Designing a nanobody against WalR

The target is WalR, a transcriptional regulatory protein from Micromonospora, possibly represented here by a single domain. The site combines a short strand with a neighbouring, largely hydrophobic helical surface. All structures and binding effects below are computed predictions, not experimental findings.

Target sequence: MTLSQRPLDLPFTEFKLLVHLANRRGVPQSWQELLRTVWGTTDLLGGRDVVKSAIYRLRSRLASIPGGTNYLRTLRGVGYLMPDLPADQP

Starting nanobody: QVQLVESGGGLVQPGGSLRLSCAASGFSITSYVMGWFRQDPGKEREFVAALNSSGLIRAYADSVKGRFTISRDNAKNTLYLQMNNPKPEDTAVYYCARGVDLLARGLGRGIDYWGQGTQVTVSS

Structure prediction before any mutation:
């Protein structure tokens, strides 16, 4: 018998965002860095809002798992990070 | 030496099912992001599905969500793509991919190894 936590399914952009932040735990990532690395561009009109919206959606999806609301932190004026904390999940 | 060997491709009827396998060697699939991409001739590779290193986070392209399931067997070091209810639009060469980061735009900037591909043809 598996004591299961069901897999969490994410749209591809949110998956990439999560993986990028998870590989850089504890290090804030500016919206410009995220736009460059996750969307592959520096010239997208409204790029800050695109990143902000993706972070919001990712947080919403993460809220469905235990402790998921603690995975992402917004640092106003700086960017976003995944804290370098022990976690039960992903 | 890292290898990814896809198998299980072939001809399938619409509404049927097919399971693709990707046998990995030279590394543990539990240490990397693993994924499936597909490609029509003359086009860029298109994202299909991905599974993170823990196996608890998955992503699917909108066009396959609800029909395809990515999974793995850690003991066999093998990644799977279960293709249910395939459509003619799913006809493509399917590639297994190992990633570390930046699974960007079809070309997979964060992909460091690709398999050779396996053809899936969905009859119309």
């Amino acid at each position: 018998m598996t004591l299961s936590q069901r897999p969490l399914d994410l749209p591809f952009t949110e998956f990439k965002l999560l993986v990028h932040l998870a590989n850089r735990r504890g290090v804030p990532q500016s919206w410009q860095e995220l736009l460059r690395t996750v969307w592959g561009t520096t010239d997208l009109l409204g790029g800050r809002d695109v990143v902000k919206s993706a972070i919001y959606r990712l947080r919403s999806r993460l809220a469905s798992i235990p402790g998921g609301t603690n995975y992402l932190r917004t640092l106003r004026g700086v960017g976003y990070l995944m804290p370098d904390l022990p976690a039960d999940q992903p | 030496q890292v290898q990814l060997v896809e198998s299980g491709g072939g001809l399938v009827q619409p509404g049927g099912s097919l399971r693709l396998s990707c046998a990995a060697s030279g590394f543990s699939i539990t240490s990397y992001v693993m994924g499936w991409f597909r490609q029509d001739p003359g086009k860029e590779r298109e994202f299909v599905a991905a599974l993170n290193s823990s196996g608890l986070i998955r992503a699917y392209a909108d066009s396959v969500k609800g029909r395809f399931t990515i999974s793995r067997d850690n003991a066999k070091n093998t990644l799977y793509l279960q293709m249910n209810n395939p459509k003619p639009e799913d006809t493509a060469v399917y590639y297994c991919a190992r990633g570390v980061d930046l699974l960007a735009r079809g070309l997979g900037r964060g992909i460091d190894y690709w398999g050779q591909g396996t053809q899936v043809t969905v009859s119309s």

Numbering runs sequentially along each chain, without an antibody scheme. The binder's CDR2 loop lies along target strand residues L8 to L10, while binder V33, F47, A50 and A59 meet the helix carrying target F12, F15 and V19. Each round tests substitutions in the binder against the parent sequence, the best design so far, and only improvements are carried forward.

Round 1. A104, in CDR3, grazes target K16. Does A104→V weaken or strengthen the binder's grip? Prediction: neither, the grip is essentially unchanged. Valine brushes target T37 instead, and binder I57 loses touch with target P90. The position seems too peripheral for a little extra bulk to matter.

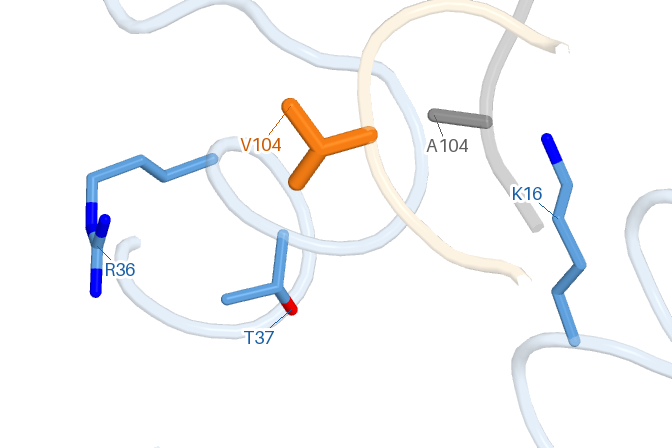
A104→V near target K16, R36 and T37, with the old side chain gray, the new one orange and target residues blue. These views use one predicted model apiece and draw its polar contacts as dashes; the description keeps to bonds found in a majority of the models.

Round 2. V33, in CDR1, rests against target F15 and V19. R58, in CDR2, contacts target P7 and D9, forms a salt bridge with D9 and makes backbone hydrogen bonds to L8 and L10. True or false: V33→Y + R58→W binds less tightly than the parent sequence. Prediction: true, far less tightly. No reliable binding arrangement emerges. Crowding by the large rings or loss of the positive charge could be responsible, and this round cannot separate them.

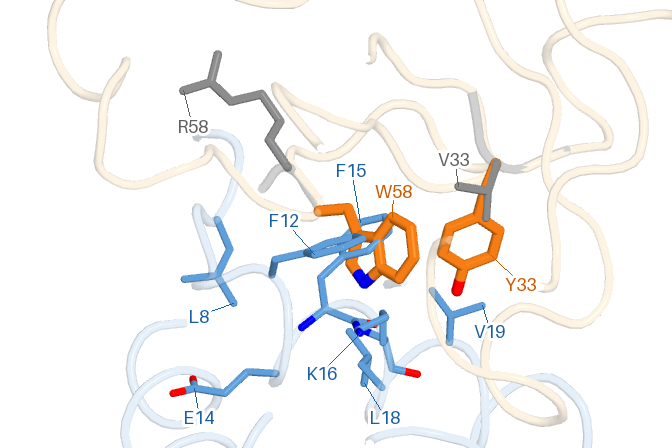
V33→Y + R58→W laid onto the parent's pose, near target L8, F12, F15 and V19.

Round 3. L56, in CDR2, makes a backbone hydrogen bond to target L8. Does L56→V improve binding? Prediction: no, it is neither better nor worse. The bond survives, although binder I57 loses target P90. Leucine's side chain is apparently contributing little, so shortening it costs little.

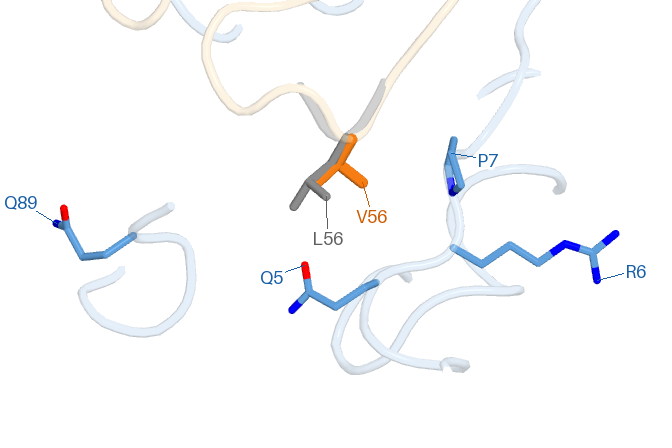
L56→V near target Q5, R6 and P7.

Round 4. A50, in CDR2, sits against target F15. Is A50→F a weaker or stronger partner for the target? Prediction: weaker. Phenylalanine still touches F15, but the binder adopts a different pose, suggesting that a ring cannot fit where the methyl group does.

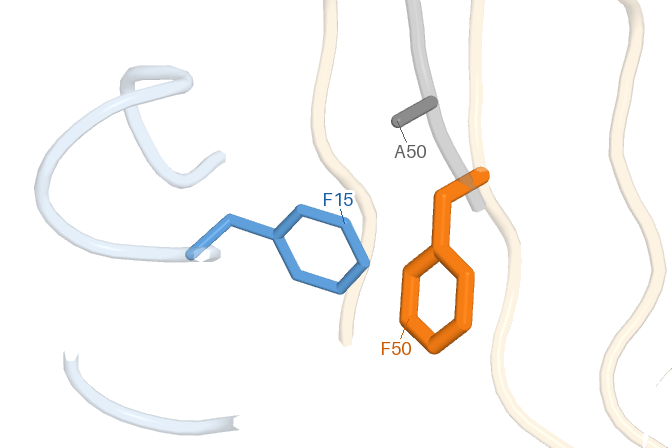
A50→F beside target F15.

Round 5. L102, in CDR3, has no persistent contact with the target. Does L102→E loosen or tighten the grip? Prediction: neither, to any real extent. Glutamate also finds no partner, which may explain why its charge is tolerated. Binder I57 loses target P90 and binder V100 loses its backbone hydrogen bond to target N23, at little apparent cost.

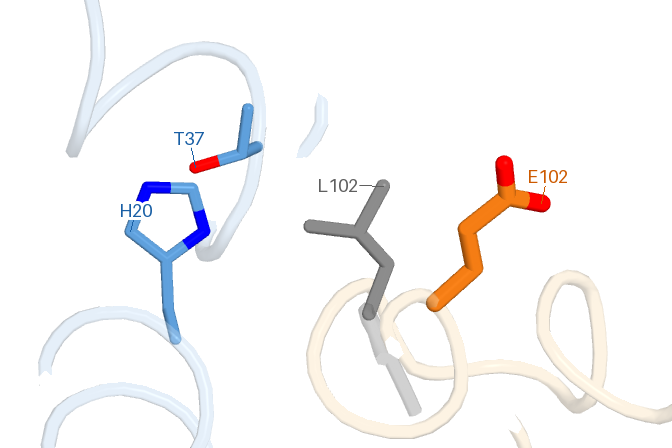
L102→E near target H20 and T37.

Round 6. Binder L56 holds target L8 through its backbone. True or false: L56→D binds less tightly than the parent sequence. Prediction: true. The hydrogen bond remains, but neighbouring I57 no longer contacts L8. Since valine is tolerated here, aspartate's charge, which is costly to shield from water, is a likelier problem than its size.

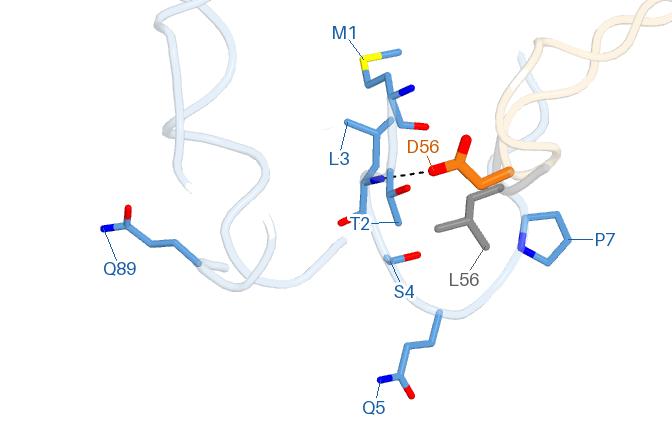
L56→D near target S4, Q5 and P7.

Round 7. Binder R58 pairs with the target strand and forms the salt bridge to D9. Does R58→M improve binding? Prediction: no, it is a large regression. The model cannot place the binder with confidence. Methionine is long and flexible but uncharged, which points to the importance of the salt bridge.

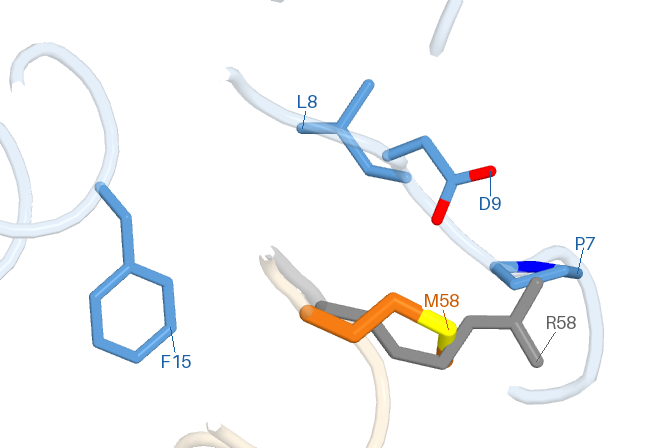
R58→M near target P7, L8, D9 and F15.

Round 8. Again the residue is R58, the partner of target D9. Is R58→I a weaker or stronger binder? Prediction: much weaker. Isoleucine keeps the contacts with P7 and D9 and the backbone bonds to L8 and L10, and binder K65 forms its own salt bridge with D9. These evidently do not compensate, so the charge seems to be needed at position 58 itself.

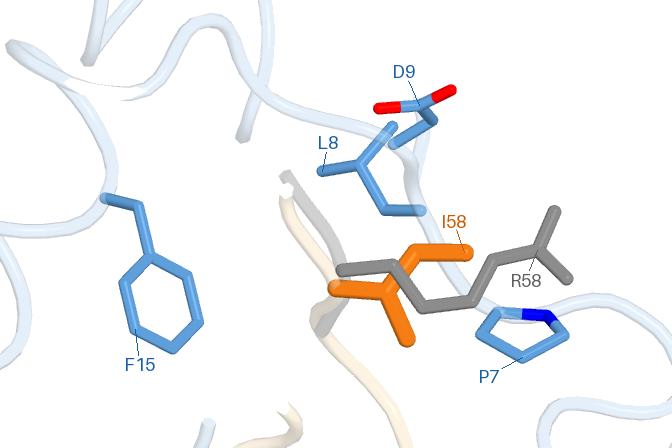
R58→I near target P7, L8, D9 and F15.

Round 9. I57, in CDR2, nestles among target L8, L10, F15, L18 and P90. Does I57→F weaken or strengthen the grip? Prediction: it strengthens it. The ring keeps those neighbours and also reaches target L62, I65 and Y71, although binder R58 loses its close packing against D9. Phenylalanine probably fills a hydrophobic pocket that isoleucine leaves partly empty. F57 joins the parent sequence.

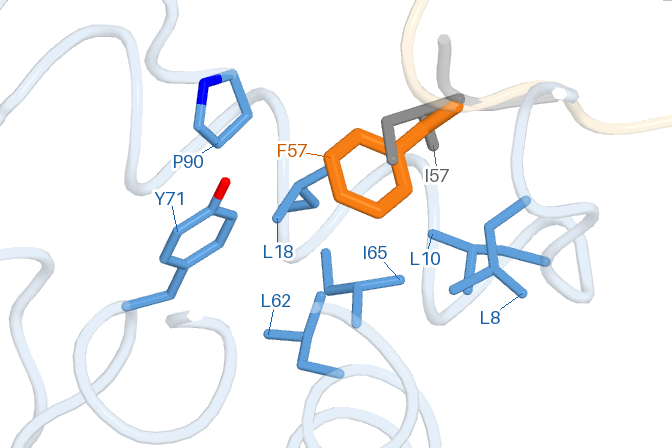
I57→F among target L8, L10, L18, L62, I65, Y71 and P90.

Round 10. In CDR2, L51 skims target F15, and A59 lies against F12 and F15. True or false: L51→Q + A59→V binds less tightly than the parent sequence. Prediction: true, by a wide margin. No dependable pose is found. Valine may crowd the target's rings, or polar glutamine may unsettle the loop, but neither is tested alone.

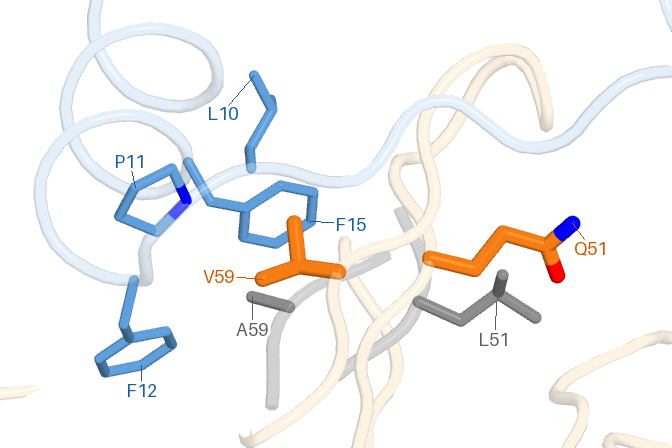
L51→Q + A59→V near target L10, P11, F12 and F15.

Round 11. L56 still contributes only its backbone bond to target L8. Does L56→F improve binding? Prediction: yes, an improvement. The ring keeps the bond and settles against target R6, P7, L8, I65 and P90, while binder R58 regains its packing against D9. A broad nonpolar side chain appears to cover surface that leucine and valine miss. F56 is carried forward.

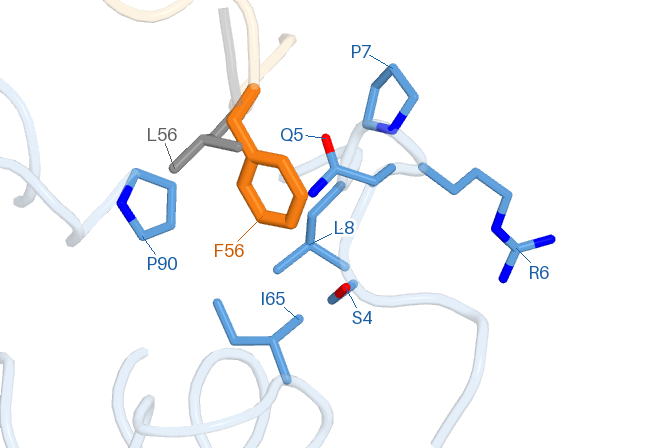
L56→F among target R6, P7, L8, I65 and P90.

Round 12. In CDR3, V100 makes a backbone hydrogen bond to target N23, and L107 touches target F12. Is V100→D + L107→V a weaker or stronger partner? Prediction: stronger. D100 keeps the bond, V107 has no lasting target contact, and binder L102 loses a contact it has acquired with target F15. The contacts do not explain the gain, and neither substitution can be credited alone. Both enter the parent sequence.

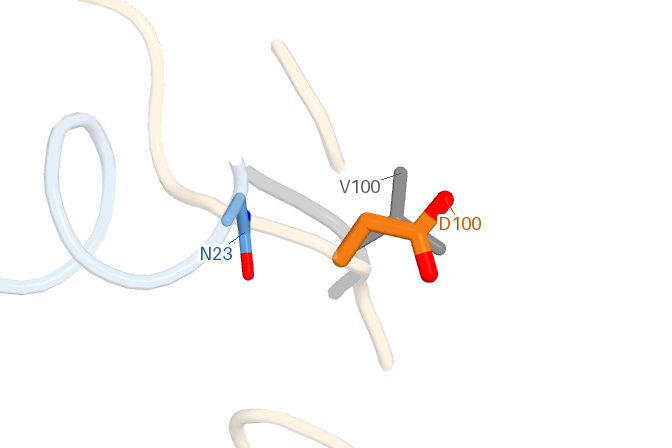
V100→D beside target N23.

Round 13. R105, in CDR3, makes no consistent contact with the target. Does R105→K weaken or strengthen the grip? Prediction: it weakens it. Lysine keeps the positive charge and is equally out of contact, so the interface offers no clear explanation.

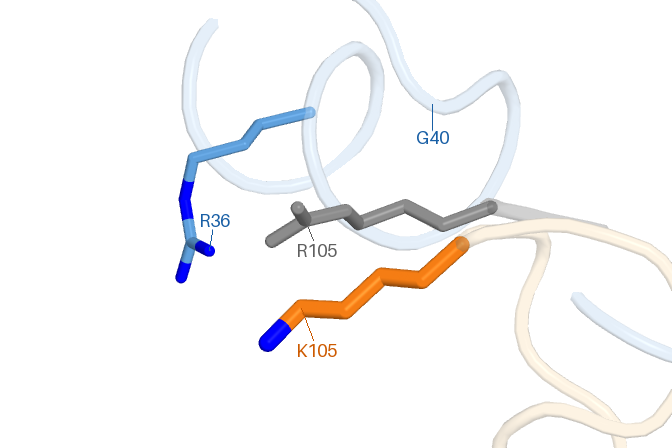
R105→K near target R36 and G40.

Round 14. Binder F57 now lies among target L8, L10, F15, L18, L62, Y71 and P90. True or false: F57→I binds less tightly than the parent sequence. Prediction: true, far less tightly. Isoleucine falls short of L62 and Y71, and binder S54 loses its contact with target P90. The reversal supports the idea that this pocket needs a larger side chain.

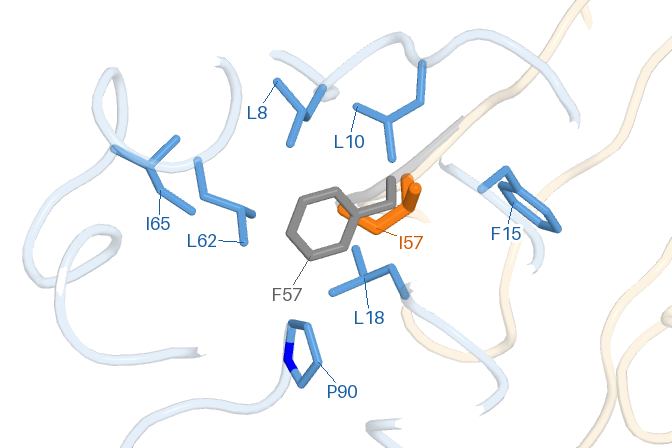
F57→I among target L8, L10, F15, L18, L62, I65 and P90.

Round 15. Binder L51 only just reaches target F15, and R105 has no regular partner. Does L51→I + R105→K improve binding? Prediction: no, a regression. The contacts at both positions are unchanged. R105→K is unfavorable alone and may account for the loss, with no sign that isoleucine rescues it.

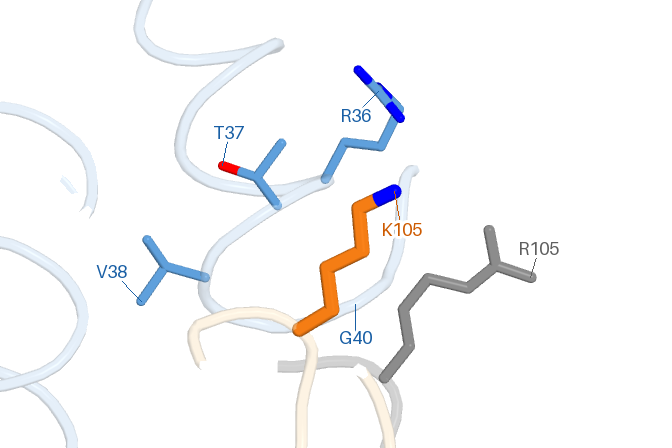
R105→K near target R36, T37, V38 and G40.

Round 16. S53, in CDR2, stays clear of the target. Is S53→P a weaker or stronger partner? Prediction: much weaker. Proline stays clear too, so contacts give no reason. Its rigid backbone may distort the loop that presents F56, F57 and R58.

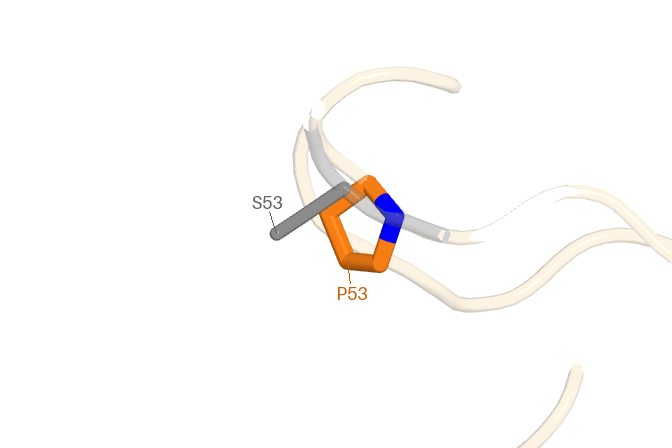
S53→P, with no target residue close enough to be drawn.

Round 17. Binder S54 touches target P90, while F56 covers Q5 through L8, I65 and P90. Does S54→G + F56→P loosen or tighten the grip? Prediction: it loosens it greatly. Only the backbone bond to L8 survives at these positions. Binder F57 also loses P90, and R58 its packing against D9. Losing the ring is a plausible cause, though glycine's share is unknown.

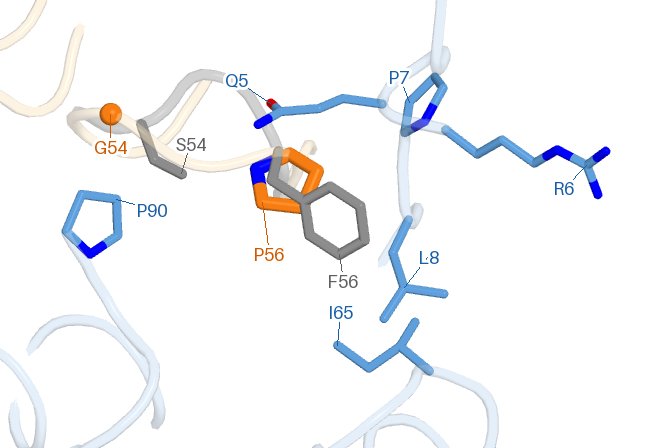
S54→G + F56→P near target Q5, R6, P7, L8, I65 and P90.

Round 18. L103, in CDR3, lightly touches target K16 and T37. True or false: L103→G binds less tightly than the parent sequence. Prediction: true. Glycine keeps only a faint contact with K16, and binder S54 loses target P90. So little direct contact is lost that added loop flexibility may be part of the cause.

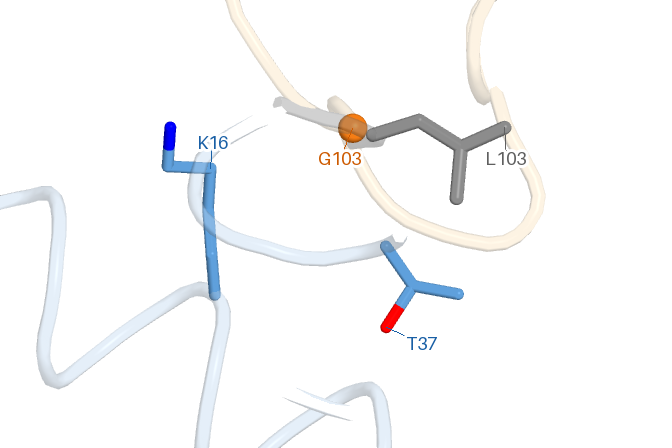
L103→G near target K16 and T37.

The best design carries L56→F + I57→F + V100→D + L107→V. It has a confidently modelled interface and is predicted to bind far better than the starting nanobody.

Final sequence: QVQLVESGGGLVQPGGSLRLSCAASGFSITSYVMGWFRQDPGKEREFVAALNSSGFFRAYADSVKGRFTISRDNAKNTLYLQMNNPKPEDTAVYYCARGDDLLARGVGRGIDYWGQGTQVTVSS

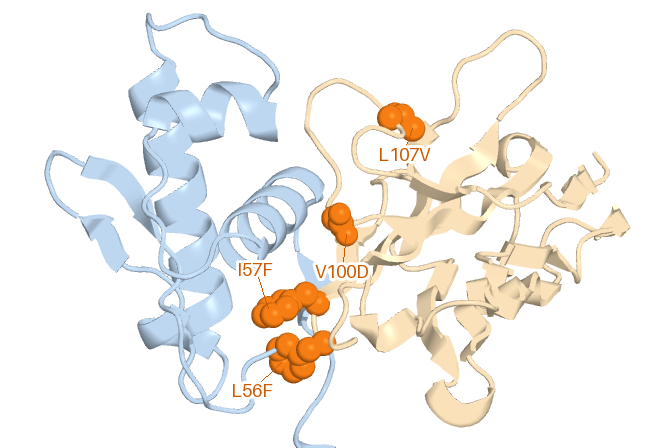
The final complex, with the target pale blue, the binder pale orange and side chains that differ from the start as orange spheres.

For this target, the predictions favor a CDR2 that pairs backbone to backbone with target L8 and L10 and presents two aromatic rings followed by an arginine. Binder F56 covers the surface around target P7, I65 and P90, F57 fills the hydrophobic pocket reaching L62 and Y71, and R58 forms the salt bridge with D9. Against target F15, they favor a small side chain at binder position 50 and, less certainly, at 33 and 59. In CDR3, they favor D100 and V107 as a pair, with L103 and R105 retained. They disfavor an uncharged residue at 58, aspartate at 56, a return to isoleucine at 57, a ring at 50 and proline at 53.